Designing an antibody against a PatA-like N-terminal domain

The starting design is an antibody Fv that sits across the strands and adjoining loops of its target, a bacterial PatA-like N-terminal domain-containing protein.

Target: MGGVKGRLKDMSLVDIIQIFNAERKTAAIHLGSEMGYGRIYMKNGSVVHAVYREFAGVEAFYQLLAWKDGEFEVEPDAASPDKTITGSPEGLILEGLRRLDESRGKEEQGGHVGDMESIRLINRLLELGILEKV

Starting design: VH: EVQLQQSGTVLARPGASVKMSCEASGYTFTRGAMHWLKKRPGQGLEWIGTIYDNGILISYNQRFKGKAKLTAVTSTSTAYMELSSLTNEDSAVYYCTRTDEGDRGNELLSYWGQGTTLTVSS VL: DIQMTQTTSSLSASLGDRVTISCRASQDIGKYLTWYQQKPDGTVKLLIYYASNLQSGVPSRFSGSGSGTDYSLTISNLEQEDVANYFCQQDLRFPLTFGGGTKLEIK

Folding the sequences together gives this model.
Amino acid sequence: MGGVKGRLKDMSLVDIIQIFNAERKTAAIHLGSEMGYGRIYMKNGSVVHAVYREFAGVEAFYQLLAWKDGEFEVEPDAASPDKTITGSPEGLILEGLRRLDESRGKEEQGGHVGDMESIRLINRLLELGILEKV
Amino acid sequence: EVQLQQSGTVLARPGASVKMSCEASGYTFTRGAMHWLKKRPGQGLEWIGTIYDNGILISYNQRFKGKAKLTAVTSTSTAYMELSSLTNEDSAVYYCTRTDEGDRGNELLSYWGQGTTLTVSS
Amino acid sequence: DIQMTQTTSSLSASLGDRVTISCRASQDIGKYLTWYQQKPDGTVKLLIYYASNLQSGVPSRFSGSGSGTDYSLTISNLEQEDVANYFCQQDLRFPLTFGGGTKLEIK
């Protein structure tokens, strides 16, 4: 019944999603922190649904992606109740990181600062082999 | 529609343990959060902890770690809270509350049990 | 922990009145503020979530407003059934924390 569990500071949500994508896993990723509780569903390695607070789909996914701390527990073979997310995990992660940079840019009143941080993150992911140049 | 039925009043001695229950009906008991709250006379509500999705994740208020233990039994749609090493400070009304049916709003206390009164006296 | 304060502990009003109950958070809670009604028989209902969204089945004479640290619950055209304790809760961050409540009575 139990699955892999741990802390997000030890294994990021990005790491978990990339591993599950490579292994074509079907599972639910349960997430808990002081910011609440969320759940991300994967089917055959793809992110297909997420829920958090009053949100579902990509909005829930992007909010959960921003968590730096918290706990996770994997429920193996959990079927998703819905399909609200399409696209590659890599594309979803990149868009989520872009949204994080845009939010920081608004706080700094600069805007372009967020774009530069996204570029740096993309370059790190390319160097680590998580992304491939198209 | 959703109903939460809590177990009856408990009288206990200091140092004992008590296990109280919260039985859910009117929905499928497979997803969602069950929250436990403490209410003492003259004081506001305190959040004790939350059990998510029948025990996949359990979160405790730091003040209640070691005092409270949350569990759930899916087959009977029942959540439980055990309080240990009871003192007079544990005398209170305890509520279970639950989010709406479905996957969202786990932080909202949509449905409330009637409360279980615990009195600890020597 | 985020402290929630309701400075008015009790309030008396007449049938048909418009009443406003206030709630303050110790820090910006981003409209993650919920209002509850506890009737004299002990039953509790969720009235308003996310500061201003009316829960299904709640009469439209109830409304919520506010942002940042300051929030309000307004009851228009007060009815006898509105005699209750009204309390707020923040759900931005755990631990969940609650206001002390405001008891509403009809004079």

All structures and binding changes here are computed, with nothing measured in the laboratory. Numbering runs sequentially along each chain and follows no antibody convention.

On the strands, heavy-chain Tyr52, Asp53, Ile56 and Leu57 cover a patch around target His30 and Tyr37, while heavy-chain Asp53 and Asp103 form salt bridges with target Arg39. On the loops, light-chain Arg93 and Phe94 hold target Glu34, and both chains converge on target Arg53. Each trial modifies the best design so far, called the incumbent.

Trial 1 makes heavy-chain L57M and D103E, and the variant is predicted to perform better than the incumbent. Heavy-chain Met57 keeps leucine's contacts with target His30, Leu31 and Tyr37 and extends to Gly32, Glu71 and Phe72. Heavy-chain Glu103 gives up the aspartate's hold on target Arg39 and Val51. The likelier source of the gain is methionine, whose long, flexible side chain can settle across the strands. Both substitutions are carried forward.

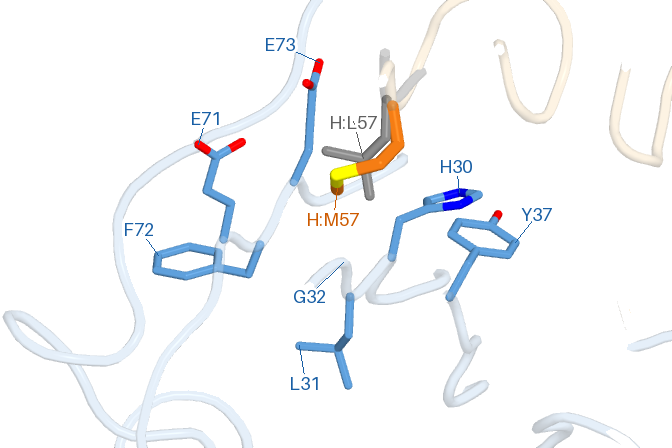
Heavy-chain L57M, with the old side chain gray and the new one orange, beside target His30, Leu31, Tyr37, Glu71 and Phe72 in blue. These views use one predicted model apiece and draw its polar contacts as dashes; the text goes by what most predictions agree on, which may be fewer bonds.

Trial 2 pairs heavy-chain M57L with N106D, which seems to hurt predicted binding. Leucine withdraws from target Gly32, Glu71 and Phe72, while heavy-chain residue 106 trades a glancing contact with target Tyr37 for one with Arg53. The smaller footprint on the strands is a plausible cause, and the incumbent stays.

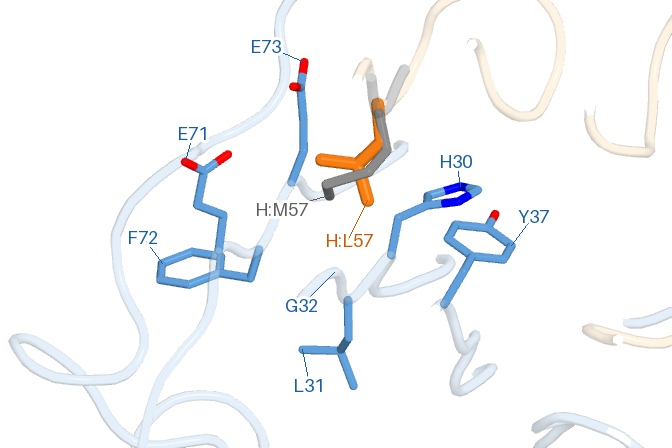
Heavy-chain M57L beside target His30, Gly32, Tyr37, Glu71 and Phe72.

Trial 3 combines heavy-chain I56M with light-chain R93G. This mutant is expected to bind far less avidly than the incumbent and is dropped. Methionine lies against the same target residues as isoleucine: His30, Glu73 and Glu75. Glycine, however, loses the arginine's salt bridge to target Glu34 and its packing against Met35, and may also loosen the binder's loop.

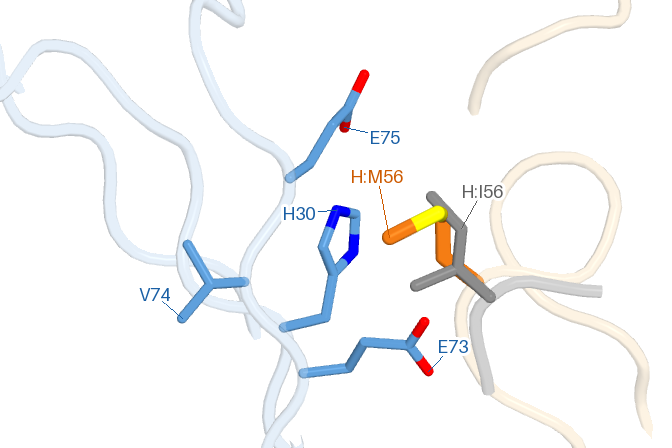
Heavy-chain I56M beside target His30, Glu73 and Glu75.

Trial 4 makes heavy-chain E103D and N106D, and the predicted outcome is essentially unchanged affinity. Where glutamate has no lasting partner, heavy-chain Asp103 pairs with target Arg39 and hydrogen-bonds to Tyr41 and His49. Heavy-chain Asp106 rests against target Arg53, but heavy-chain Asp53 loses its hydrogen bond to target His30. The incumbent stays. Since trial 2 also contains N106D, the comparison points to removal of methionine as the cause of that earlier loss.

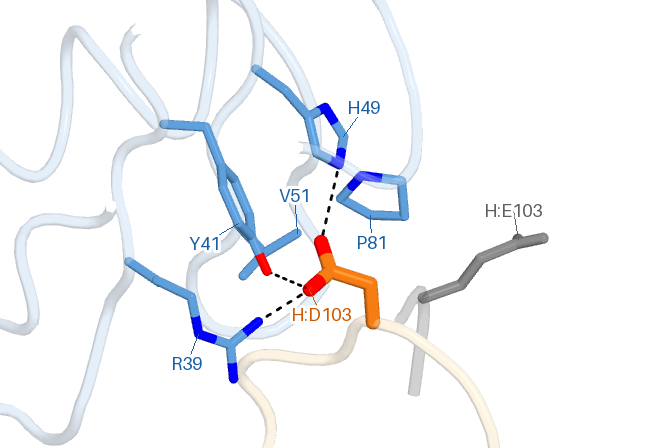
Heavy-chain E103D, with the old binder laid onto the new pose, near target Arg39, Tyr41, His49 and Val51.

Trial 5 makes heavy-chain M57R and light-chain Y50T, a variant predicted to perform far worse than the incumbent. Arginine forms a salt bridge with target Glu71 but abandons methionine's packing against His30, Leu31 and Phe72. Threonine loses only a faint contact with target Glu54. A charge pair appears to be poor compensation for broad nonpolar contact, and neither substitution is kept.

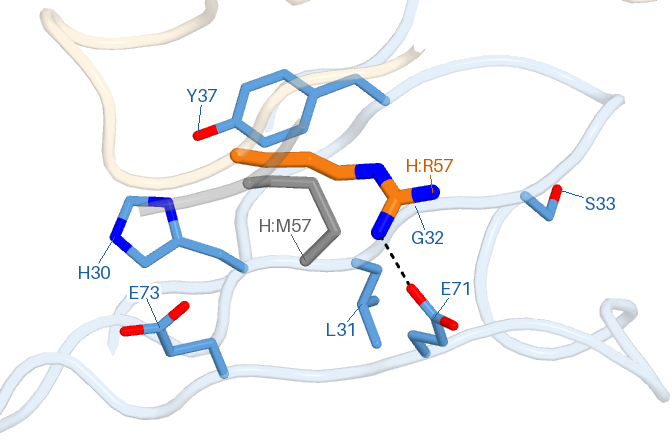
Heavy-chain M57R beside target His30, Gly32, Tyr37 and Glu71.

Trial 6 joins heavy-chain Y52F to light-chain L92W, which seems not to matter for predicted binding. Phenylalanine still leans on target Tyr37, suggesting that the binder's hydroxyl is dispensable. Light-chain residue 92 still bonds to target Arg53 through its backbone, an interaction that needs no particular side chain. The incumbent stays.

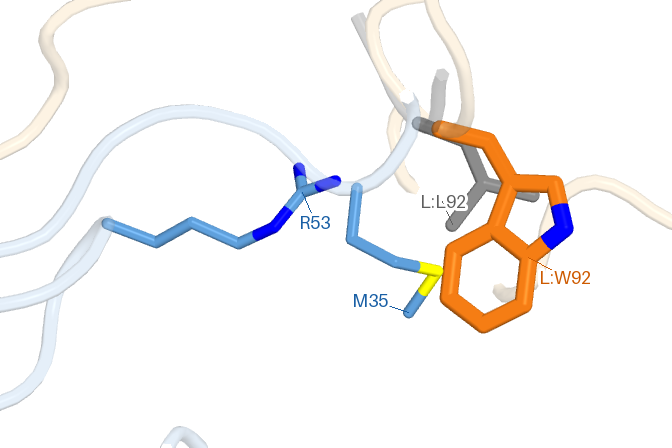
Light-chain L92W near target Met35 and Arg53.

Trial 7 makes heavy-chain R31Y and Y52G. The mutant is expected to bind much less avidly and is discarded. The new tyrosine exchanges a salt bridge with target Glu75 for a backbone hydrogen bond to Arg39 and contact with Pro81. Glycine has no ring to offer target Tyr37, and neighbouring heavy-chain Asp53 loses its hydrogen bonds to target His30 and Tyr37. The missing ring may normally brace this loop, though either substitution could contribute.

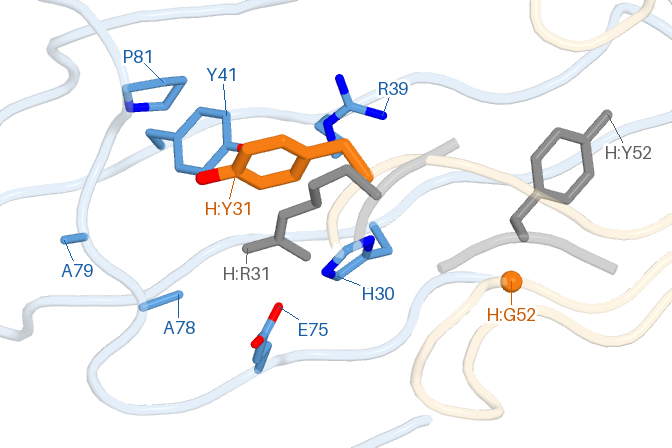
Heavy-chain R31Y and Y52G with target His30, Arg39, Glu75 and Pro81.

Trial 8 makes light-chain Y32S and R93I, with no appreciable change in predicted affinity. Serine gives up most of tyrosine's contact with target Arg53 and Glu54, and isoleucine keeps target Met35 but loses the Glu34 salt bridge. New hydrogen bonds from heavy-chain Arg104 and light-chain Tyr50 to the backbone of target Glu54 may compensate. The incumbent stays.

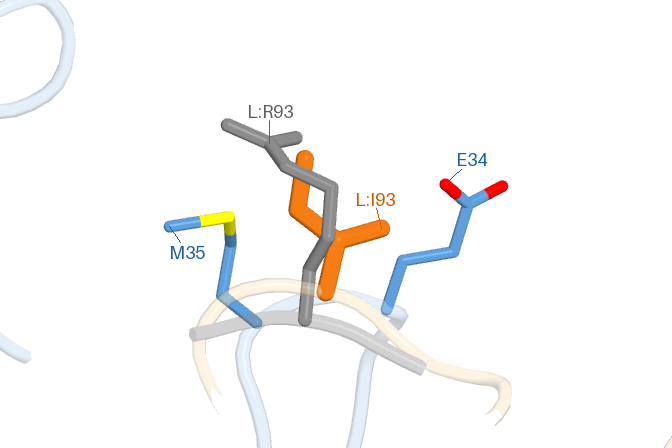
Light-chain R93I beside target Glu34 and Met35.

Trial 9 combines heavy-chain E103V with light-chain R93Y, and the variant is predicted to perform worse. Valine, like the glutamate it replaces, makes no stable contact. Tyrosine covers target Glu34 and Met35 but cannot match the acid with a positive charge, which may account for the decline. The pair is dropped.

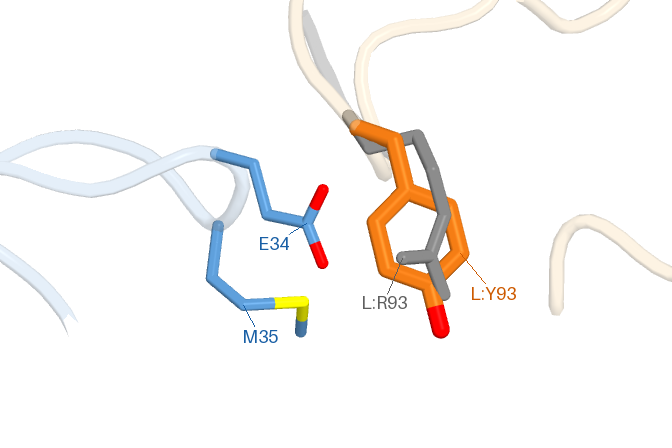
Light-chain R93Y beside target Glu34 and Met35.

Trial 10 pairs heavy-chain F29S with light-chain L92Q, which seems to help predicted binding. Heavy-chain residue 29 has no persistent target contact in either form, and glutamine keeps the backbone bond to target Arg53, so the substituted residues' contacts do not explain the gain. Elsewhere, heavy-chain Arg104 gains a bond to the backbone of target Glu54, heavy-chain Asn106 settles against target Tyr37, and light-chain Arg93 leaves target Met35. This variant becomes the incumbent.

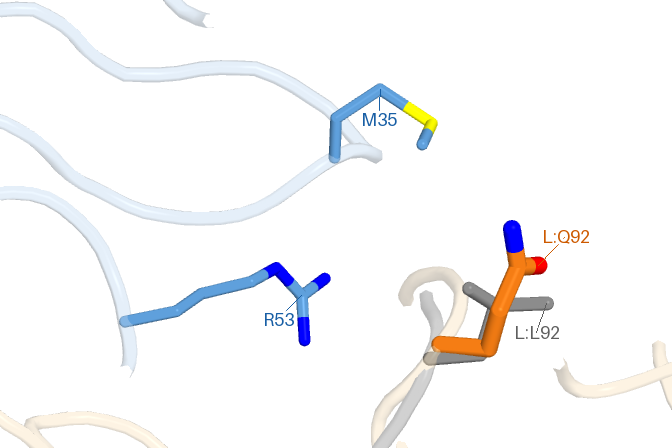
Light-chain L92Q near target Met35 and Arg53.

Trial 11 makes heavy-chain E101Y and light-chain R93L. This mutant is expected to bind far less avidly and is set aside. Tyrosine adds contact with target Tyr37 and Arg39, but heavy-chain Glu103, which in the current incumbent engages target Arg39 and Val51, lets go of both. Leucine touches target Glu34 and Met35 without a salt bridge. The added packing apparently cannot repay the lost charge pairs.

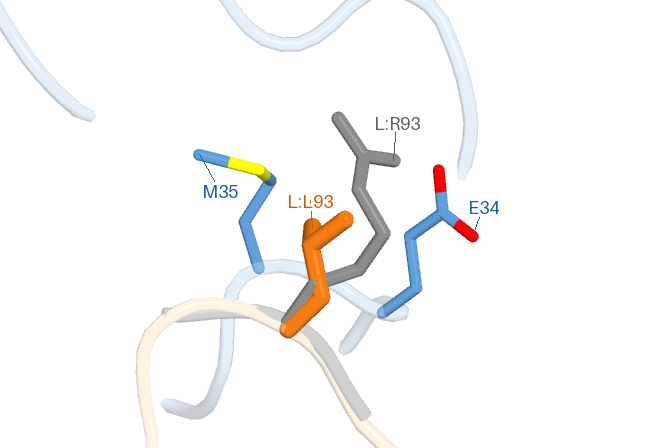
Light-chain R93L beside target Glu34 and Met35.

Trial 12 tests heavy-chain N106R with light-chain R93L, and the predicted outcome is a loss of affinity. The salt bridge to target Glu34 again disappears. Heavy-chain residue 106 moves from target Tyr37 to Arg53, while heavy-chain Glu103 and Arg104 leave target Val51. Both R93L variants fare poorly, casting suspicion on leucine without isolating it. The incumbent stays.

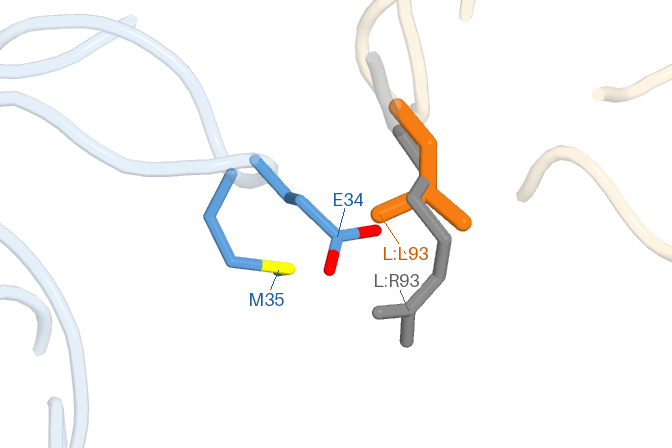
Light-chain R93L with target Glu34 and Met35.

Trial 13 makes light-chain Y32L and D91L, a variant predicted to perform on par with the incumbent. Light-chain Leu32 keeps contact with target Arg53 but loses Glu54, and light-chain Leu91 forfeits the aspartate's salt bridge and backbone bond to target Arg53. A new hydrogen bond from light-chain Gln92 to that arginine may offset the losses. The pair is not adopted.

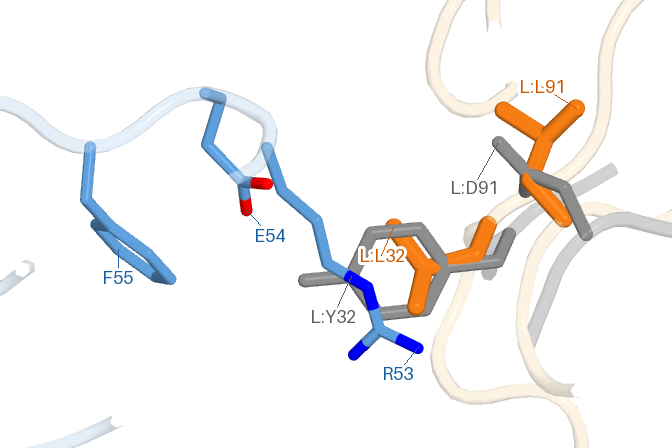
Light-chain Y32L and D91L near target Arg53, Glu54 and Phe55.

Trial 14 combines heavy-chain Y52W with light-chain Y32R, which seems to help predicted binding. Tryptophan maintains aromatic contact with target Tyr37, while heavy-chain Asp53 and Gly102 gain interactions with target Arg39. Light-chain Arg32 replaces a hydrogen bond to target Glu54 with a salt bridge, despite lying near the like charge of target Arg53. Both the larger ring and the charge pair may contribute, outweighing some hydrogen bonds lost elsewhere. Both substitutions are carried forward.

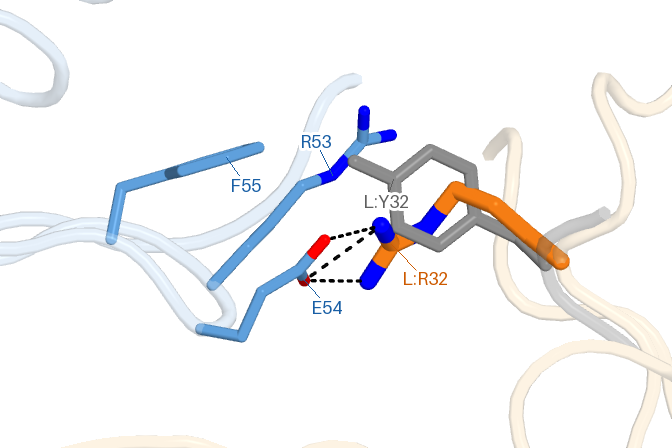
Light-chain Y32R near target Arg53, Glu54 and Phe55.

Trial 15 makes light-chain R32D and Y50N. The mutant is expected to bind far less avidly and is dropped. Aspartate loses the arginine's contacts with target Arg53 and Glu54, and asparagine only grazes the glutamate that tyrosine rests against. Light-chain Asp91 regains its bonds to target Arg53, but this seems too little to make up for releasing target Glu54.

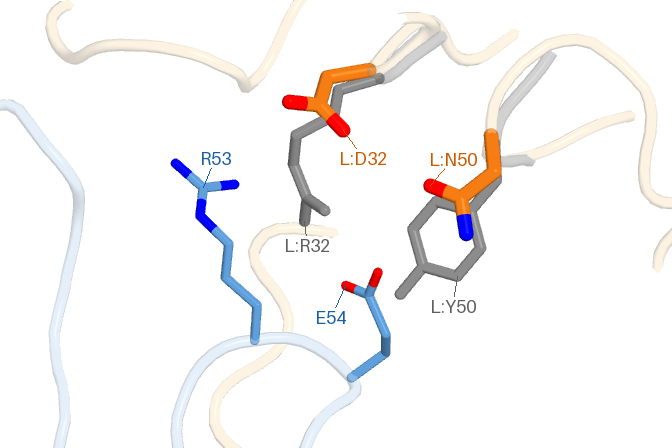
Light-chain R32D and Y50N near target Arg53 and Glu54.

Trial 16 makes light-chain R32N and F94L, and the predicted outcome is a large loss of affinity. Asparagine hydrogen-bonds to target Arg53 but lacks the salt bridge to Glu54. Leucine preserves phenylalanine's contacts with target Glu34 and Gly36, so the missing arginine is the likelier cause, although the ring may matter too. The incumbent stays.

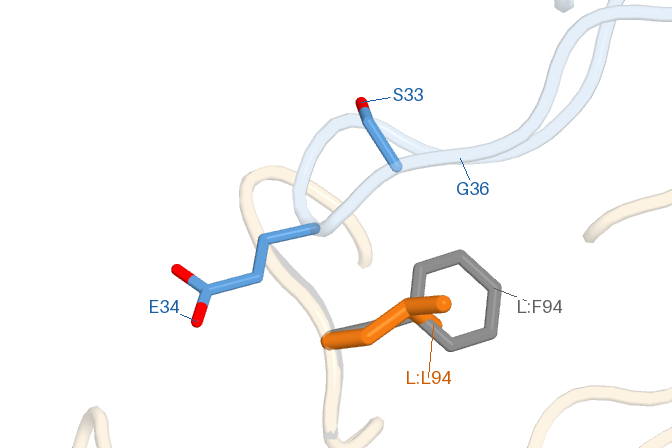
Light-chain F94L beside target Ser33, Glu34 and Gly36.

The best design overall comes from trial 14 and carries heavy-chain F29S, Y52W, L57M and D103E with light-chain Y32R and L92Q. It is predicted to bind far better than the starting design, and its interface is modelled with confidence.

Final design: VH: EVQLQQSGTVLARPGASVKMSCEASGYTSTRGAMHWLKKRPGQGLEWIGTIWDNGIMISYNQRFKGKAKLTAVTSTSTAYMELSSLTNEDSAVYYCTRTDEGERGNELLSYWGQGTTLTVSS VL: DIQMTQTTSSLSASLGDRVTISCRASQDIGKRLTWYQQKPDGTVKLLIYYASNLQSGVPSRFSGSGSGTDYSLTISNLEQEDVANYFCQQDQRFPLTFGGGTKLEIK

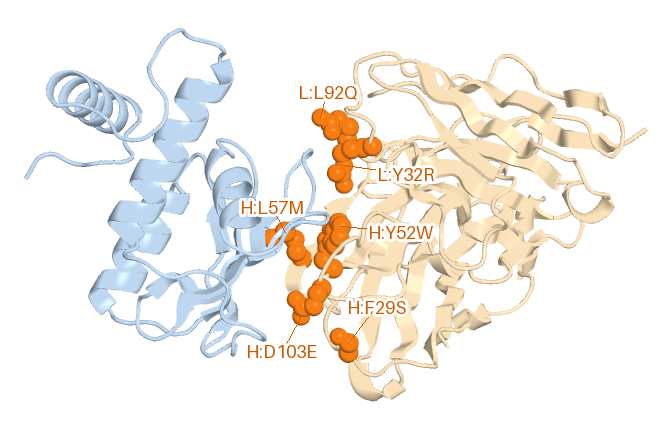
The final complex, with the target pale blue, the binder pale orange and the side chains that differ from the start as orange spheres.

On this target's strands, the predictions favor an aromatic ring at heavy-chain position 52 against target Tyr37, and a flexible, nonpolar methionine at heavy-chain position 57 reaching target Leu31 and Phe72. Acidic side chains at heavy-chain positions 53 and 103 meet target Arg39, with no clear preference between aspartate and glutamate at the latter.

On the loops, they favor arginines at light-chain positions 32 and 93, facing target Glu54 and Glu34 respectively, although one isoleucine variant manages without the second. Light-chain position 92 binds through its backbone and accepts varied side chains. Because substitutions come in pairs, these preferences remain inferences. The changes to avoid, by prediction, are glycine at heavy-chain 52 or light-chain 93, leucine or arginine at heavy-chain 57, leucine or tyrosine at light-chain 93, and aspartate or asparagine in place of light-chain Arg32.